# Tuning a nanobody against a DNA repair methyltransferase

A leucine closes the target chain shown here, offering a binder both a greasy side chain and exposed backbone oxygens. It belongs to methylated-DNA--[protein]-cysteine S-methyltransferase from Alphaproteobacteria, at a site made mostly of loops, flanked by charged residues on helices.

Target sequence: MKKLNGTKFQISVWKEIKKIPRGQTKTYKDIAVALKKPKSSRAVANACGKNPLLIEIPCHRVIRSDGKLGGYSGKGGMKQKRKLLKEEGAL

Starting binder, a nanobody of 119 residues: QLQLVESGGGLVQPGGSLRLSCEASGSDYDIFTAAWYRQAPGKQRELVAWILALGDPDYADSVKGRFTISRDNAKNTVYLQMNSLRPEDTAIYYCAANIREDSVYKRHWGKGTPVTVSS

Co-folded model of the target and the binder:
């Protein structure tokens, strides 16, 4: 894997997101809990926004726990996130 | 055991209406998304309607204005109201839902309910 450019926390978030299989989703809170920082959901979301490898690190597979999709930093924003998730059967 | 059970399909004349239901077995499931798909003979399964936990429905262009998706979270049930039915709506209709299991949402499928629109 290429060396990721980011803080230790950002890199840990991206590694957890990389584990999410196609067709599945997790919440920002799920990622925070997996990192043993259960109150860090907002910081996890911010780290997703800084994702340097949108194809390799599938941040579109991370959603909000309140039933909304959340944002997407890639070209096309929320519309592209919906498209990717629909194509994967995750929505 | 979790199962999605569709009902409400059948034979109907063009211009008629049907209401499909999809119930998740058991109670208290955390369902993020629910959707209806259909598959006509010899065709690929296609998305018809889709809804998030808090609403925000979406539809294939071919059914907009005729079909309405809704959900009753207290009953773990998803509905598809189909009005102004046309012969091209003939298909097996499948319920799909993304349900939370072990800190992840996974897609589950029903067995399908046949809808025939024939004149």

Every structure and outcome here is computed, not measured. Numbering runs sequentially along each chain and follows no antibody scheme.

In the starting model, the binder's CDR1 loop rests on target Ile63, Gly67 to Leu69, and the terminal Leu91. CDR2 faces target Lys68, Arg82, Lys86 and Leu91, while CDR3 runs beside target Gln24 to Lys26 and reaches Asp30 and the chain's end. Each design is built on and compared with the template, meaning the best design so far.

## 1. Thr33 to Ala

Binder Thr33, in CDR1, rests against target Leu91. With alanine here, predicted binding moves upward, and this design becomes the template. Ala33 keeps the Leu91 contact, so a lone methyl group may suit that nonpolar neighbor better than a branched side chain bearing a hydroxyl.

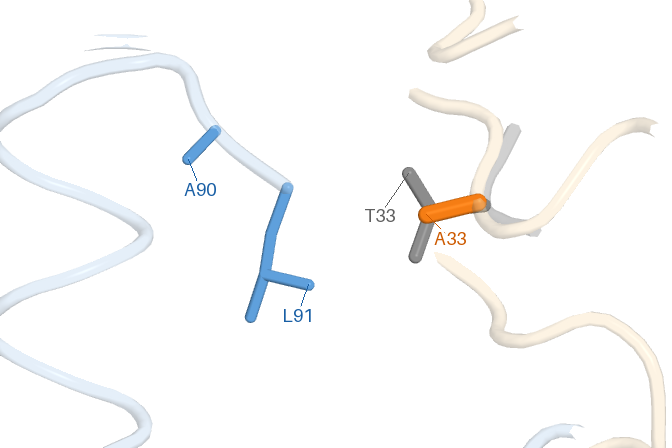
Thr33 to Ala, with the old side chain in gray, the new one in orange, and target Ala90 and Leu91 in blue. In every panel, a dashed line is a polar contact in that particular model; the description keeps to bonds found in a majority of the models.

## 2. Asp56 to Glu

Binder Asp56, in CDR2, pairs with target Arg82 in the starting model but has no consistent partner in the template. With glutamate installed, the nanobody is predicted to be a roughly equivalent binder, and the template stands. Glu56 finds no lasting contact either, which may be why its extra length matters little.

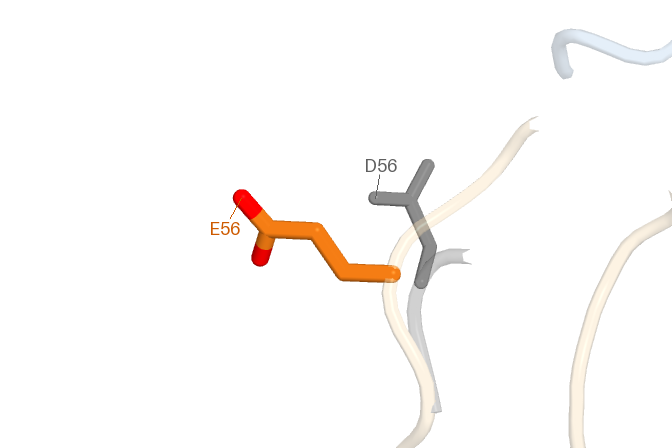
Asp56 to Glu, with no target residue near enough to be drawn.

## 3. Trp50 to Lys

Binder Trp50, in CDR2, lies against target Arg82, Lys86 and Leu91. If lysine is engineered in, the target is expected to find the binder a far looser partner, so the template is unchanged. The model no longer places the binder reliably. A plausible cause is that lysine gives up nonpolar surface and brings positive charge toward Arg82 and Lys86.

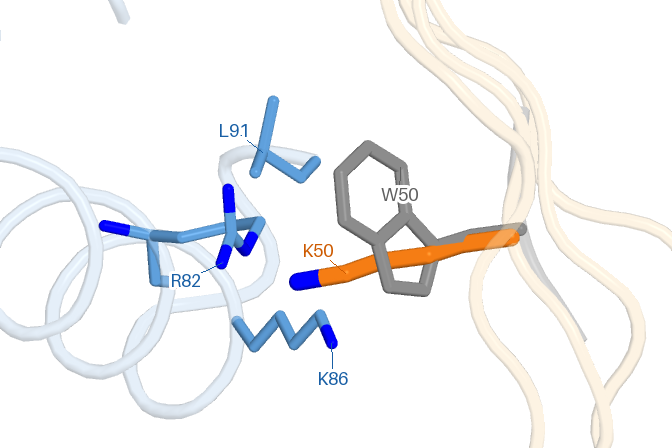
Trp50 to Lys, laid onto the template's pose beside target Arg82, Lys86 and Leu91.

## 4. Tyr105 to Lys

Binder Tyr105, in CDR3, leans on target Ile63 and shares a backbone-to-backbone hydrogen bond with Thr25. Modeling suggests that with lysine the binder loses a great deal of affinity, and tyrosine stays. No dependable complex emerges. Lysine could make the same backbone bond, so the loss probably comes from the side chain, where a ring can cover Ile63 and steady the loop.

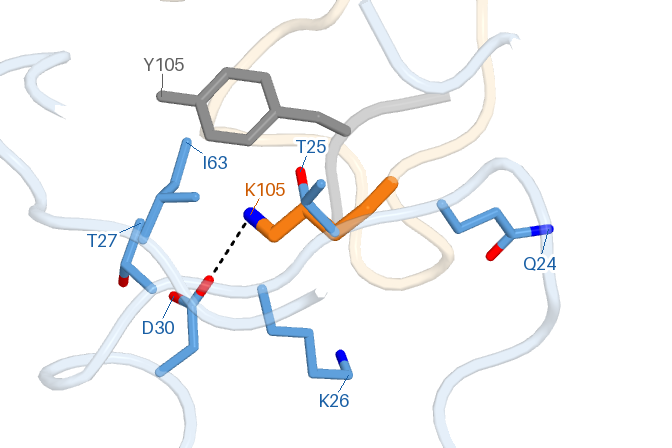
Tyr105 to Lys, among target residues including Thr25 and Ile63.

## 5. Arg100 to Leu

Binder Arg100, in CDR3, forms a salt bridge with target Asp30. Relative to the template, the leucine design is predicted to bind far worse and is set aside. Its position on the target is uncertain. Leucine cannot pair with a carboxylate, which suggests that the salt bridge helps anchor CDR3.

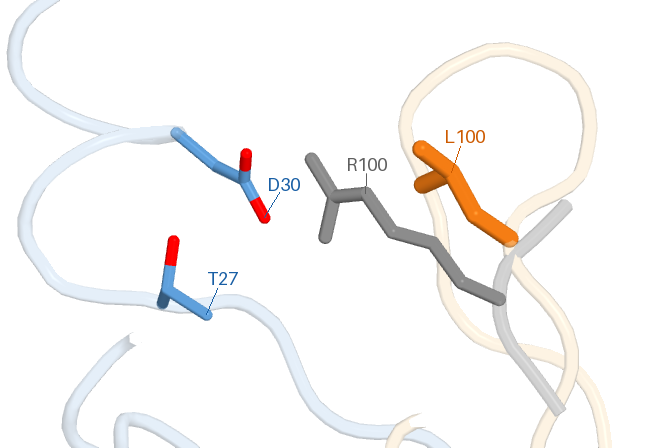
Arg100 to Leu, near target Thr27 and Asp30.

## 6. Trp50 to Leu and Asp56 to Glu

In CDR2, binder Trp50 touches target Arg82, Lys86 and Leu91, while binder Asp56 lacks a regular partner. Together the substitutions move predicted binding upward, and both join Ala33 in the template.

Leu50 keeps the contacts with Lys86 and Leu91, and Glu56 makes a hydrogen bond with Arg82 that involves the backbone. Since Glu56 alone changes little, leucine is the likelier contributor, though the two may cooperate. A smaller hydrophobic side chain may leave Arg82 more room to meet the binder's acidic residues.

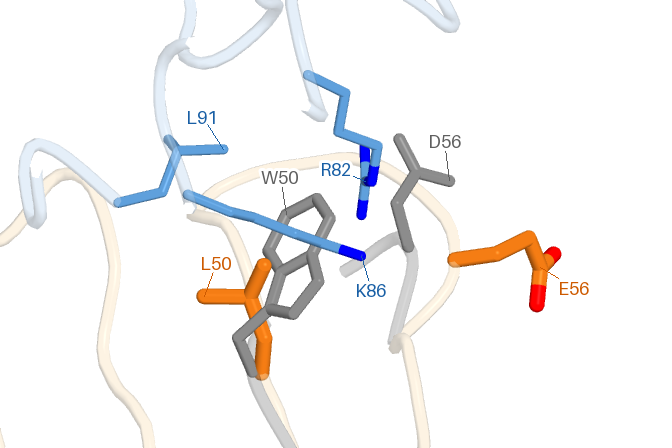
Trp50 to Leu and Asp56 to Glu, with target Arg82, Lys86 and Leu91.

## 7. Leu50 to Phe and Ala53 to Val

Binder Leu50 meets target Lys86 and Leu91, and its CDR2 neighbor Ala53 just grazes target Gly67. With both substitutions installed, the nanobody is predicted to be a far inferior binder, and neither is kept.

Phe50 adds contact with target Arg82 and Val53 settles against Gly67, but binder Asp58 loses its salt bridge to Arg82. The ring may crowd that arginine, although the valine could also be responsible.

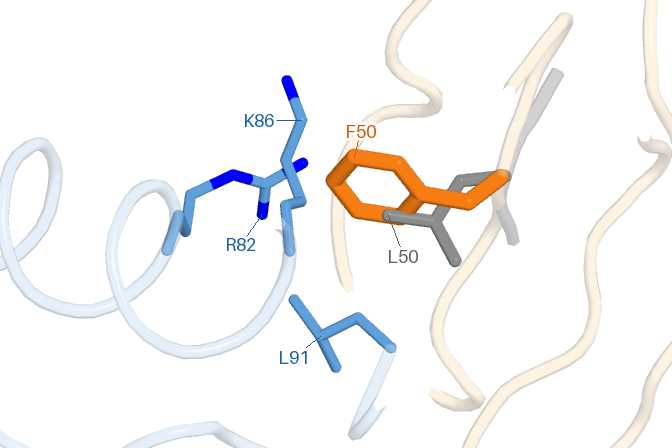
Leu50 to Phe, beside target Arg82, Lys86 and Leu91.

## 8. Arg100 to Asn

Binder Arg100 still pairs with target Asp30. If asparagine takes its place, the target is expected to find the binder a looser partner, so arginine remains. Asn100 only brushes Asp30. Polarity alone seems insufficient here without arginine's reach and positive charge.

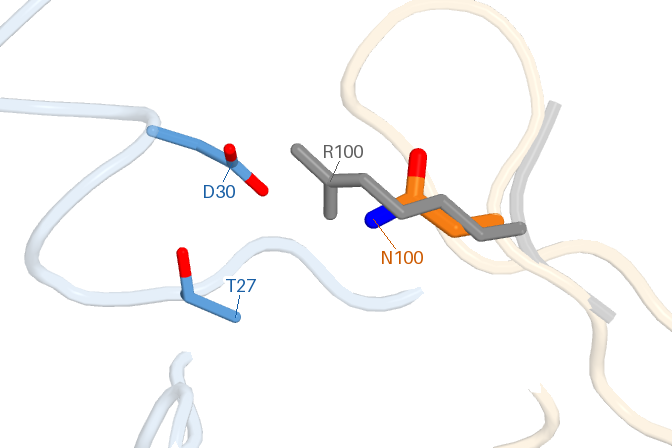
Arg100 to Asn, near target Thr27 and Asp30.

## 9. Arg107 to Phe

Binder Arg107, in CDR3, lies against target Gly89 and hydrogen-bonds to the backbone of Gly89 and Leu91. Modeling suggests that with phenylalanine the binder loses much of its affinity, and the template stands.

Phe107 touches target Gly89, Ala90 and Leu91, but its ring cannot donate those bonds. Elsewhere, binder Ala33 parts from Leu91, Leu50 parts from target Lys86, and Asn98 loses its bond to the Gly89 backbone. Binder Tyr37 gains a bond to the Leu91 backbone and binder Leu54 meets target Asp66, apparently too little to compensate.

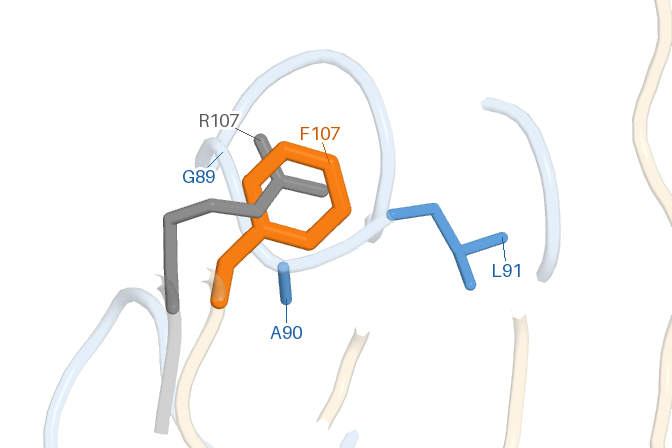
Arg107 to Phe, with target Gly89, Ala90 and Leu91.

## 10. Phe32 to Tyr

Binder Phe32, in CDR1, nestles among target Ile63, Gly67, Lys68, Leu69 and Leu91. Relative to the template, the tyrosine design is predicted to bind worse and is dropped. Tyr32 trades packing against Lys68 for a hydrogen bond to its backbone and keeps the other neighbors. Stripping water from a hydroxyl in this largely nonpolar pocket may cost more than the bond returns.

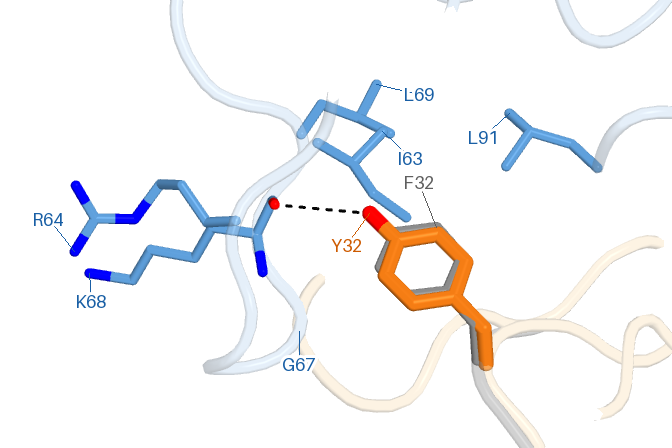
Phe32 to Tyr, among target Ile63, Arg64, Gly67, Lys68, Leu69 and Leu91.

## 11. Asp58 to Tyr and Tyr105 to Arg

Binder Asp58, in CDR2, forms salt bridges with target Arg82 and Lys86, while binder Tyr105 engages target Thr25 and Ile63. With this pair of substitutions, predicted binding moves sharply downward, and neither is carried forward.

The complex is too uncertain for contacts to be read. Losing the acid could hurt, as could putting a positive charge at position 105, which echoes design 4. The two effects cannot be separated here.

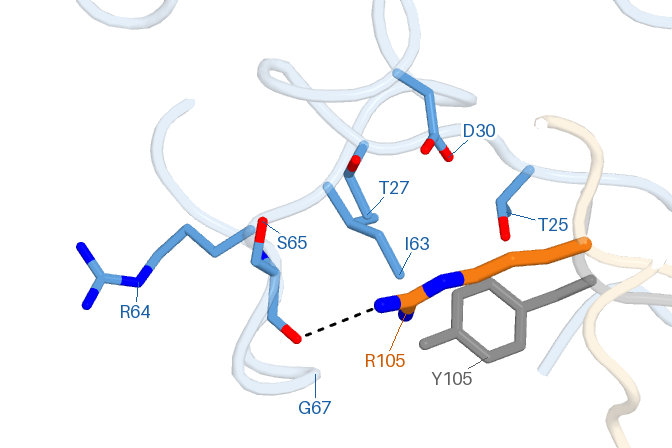
Tyr105 to Arg, among target residues including Thr25, Asp30 and Ile63.

## 12. Arg100 to Leu and Tyr105 to Phe

In CDR3, binder Arg100 pairs with target Asp30, and binder Tyr105 contacts target Thr25 and Ile63. With both substitutions installed, the nanobody is predicted to be a far poorer binder, so the template stays.

The model finds no convincing placement. Leu100 alone has the same effect in design 5 and could explain this result, which therefore says little about whether Tyr105 needs its hydroxyl.

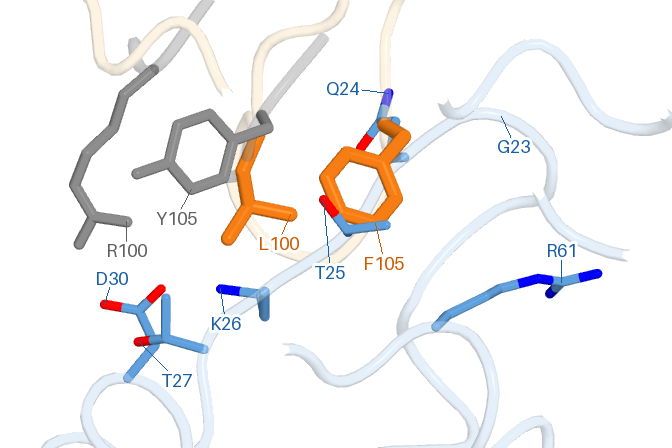
Arg100 to Leu and Tyr105 to Phe, laid onto the template's pose near target residues including Thr25 and Asp30.

## 13. Phe32 to Trp

Binder Phe32 occupies the pocket lined by target Ile63, Gly67 to Leu69, and Leu91. If tryptophan is engineered in, the target is expected to find the binder a looser partner, and phenylalanine is retained.

Trp32 hydrogen-bonds to the backbone of target Arg64 but gives up Lys68 and Leu91. Binder Tyr37 and Arg107 gain contacts with Leu91, while binder Ala33, Leu50 and Asp58 lose theirs with target Leu91, Lys86 and Arg82, respectively. The larger ring probably shifts the surrounding interface to make room.

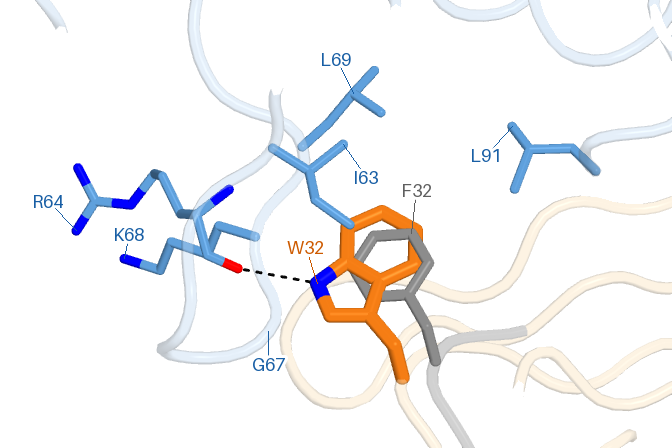
Phe32 to Trp, among target Ile63, Arg64, Gly67, Lys68, Leu69 and Leu91.

## 14. Leu54 to Thr

Binder Leu54, in CDR2, rests against target Lys68. Modeling suggests that with threonine the binder gains affinity, and this design becomes the template. Thr54 sits against target Gly67 instead. A short, partly polar side chain may fit this loop more comfortably, though the contact change alone does not explain the gain.

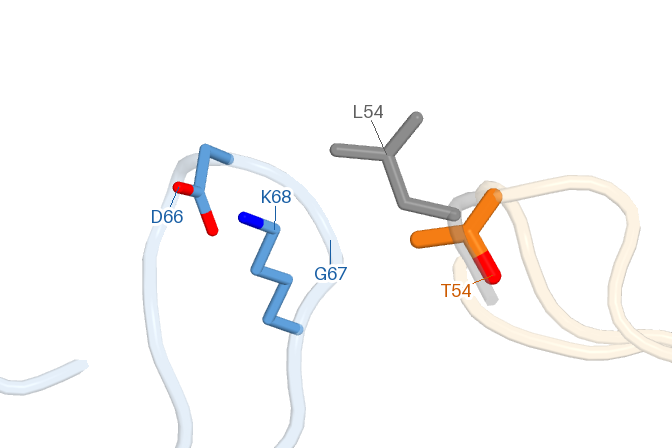
Leu54 to Thr, beside target Asp66, Gly67 and Lys68.

## 15. Leu52 to Val and Val104 to Glu

Binder Leu52, in CDR2, makes only glancing contact with target Arg82 and Leu91, while binder Val104, in CDR3, sits against target Gln24 and Lys26. Relative to the template, this design is predicted to bind far worse and is discarded.

No trustworthy bound arrangement appears, even though glutamate might in principle pair with Lys26. Valine may be needed to hold this stretch extended, or shortening Leu52 may unsettle CDR2. Neither substitution is isolated.

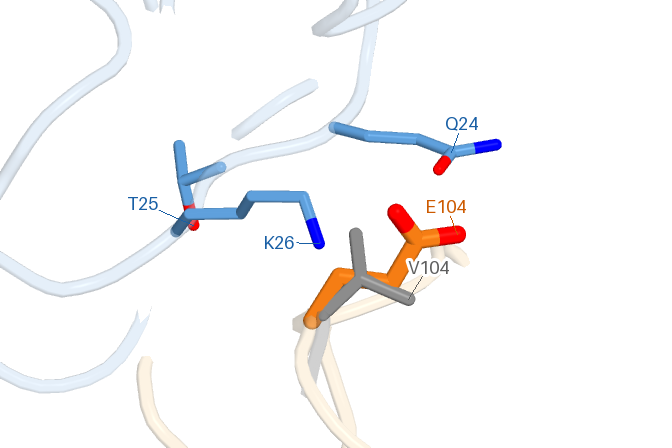
Val104 to Glu, with target Gln24, Thr25 and Lys26.

## 16. Leu50 to Trp and Val104 to Leu

Binder Leu50 contacts target Lys86 and Leu91, and binder Val104 contacts target Gln24 and Lys26. Enlarging both sends predicted binding steeply downward, and the template is unchanged.

Trp50 reaches target Arg82 again and Leu104 keeps valine's partners, while binder Phe32 loses touch with target Lys68. Excess bulk at position 50 would agree with designs 6 and 7, but Leu104 may contribute as much or more.

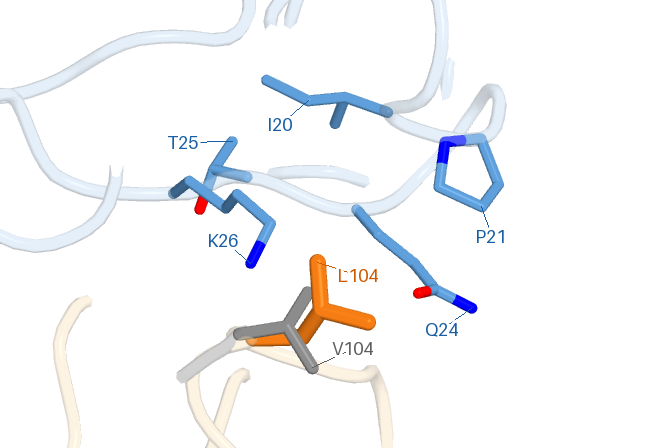
Val104 to Leu, near target residues including Gln24 and Lys26.

## 17. Arg107 to Met

Binder Arg107 holds the backbone of target Gly89 and Leu91 through hydrogen bonds. With methionine installed, the nanobody is predicted to be a far weaker binder, so arginine stays.

Met107 lies against target Ala90 and Leu91, and binder Tyr37 gains a bond to the Leu91 backbone. Binder Asn98, however, loses its bond to Gly89 and its packing against Ala90 and Leu91. As with phenylalanine, nonpolar contact seems unable to replace arginine's hydrogen bonds.

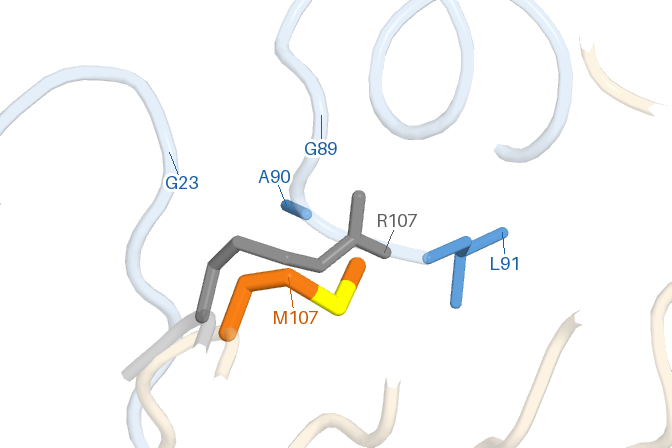
Arg107 to Met, with target Gly23, Gly89, Ala90 and Leu91.

## What this target wants from a binder

The best design overall is design 14, which carries Thr33 to Ala, Trp50 to Leu, Leu54 to Thr and Asp56 to Glu. It is predicted to bind far better than the starting nanobody, and its interface is modeled with confidence.

Final sequence: QLQLVESGGGLVQPGGSLRLSCEASGSDYDIFAAAWYRQAPGKQRELVALILATGEPDYADSVKGRFTISRDNAKNTVYLQMNSLRPEDTAIYYCAANIREDSVYKRHWGKGTPVTVSS

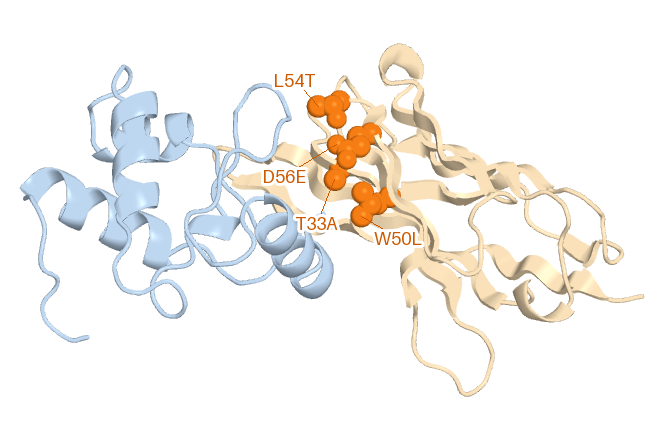
The whole final complex, with the target in pale blue, the binder in pale orange, and side chains that differ from the start as orange spheres.

In CDR3, the predictions favor arginine at binder position 100 to pair with target Asp30, and at 107 to bond with the backbone at the target's end, alongside binder Asn98. They favor tyrosine over a positive side chain at 105, against target Ile63. Valine is the safest choice at 104, although that evidence comes only from paired substitutions.

Around target Leu91, the predictions favor nonpolar side chains of a well-matched size: phenylalanine at binder position 32, alanine at 33 and leucine at 50. Threonine is preferred to leucine at 54, beside target Gly67. Acids complement the target's basic helix, with binder Glu56 pairing with Arg82 and binder Asp58 with Lys86 in the final model, though neither is shown to help on its own.

The predictions argue against neutral replacements for either arginine, larger rings at 32, and lysine or, less certainly, an aromatic ring at 50. Several poorer designs gain a contact or hydrogen bond, so each new interaction should be weighed against those it displaces.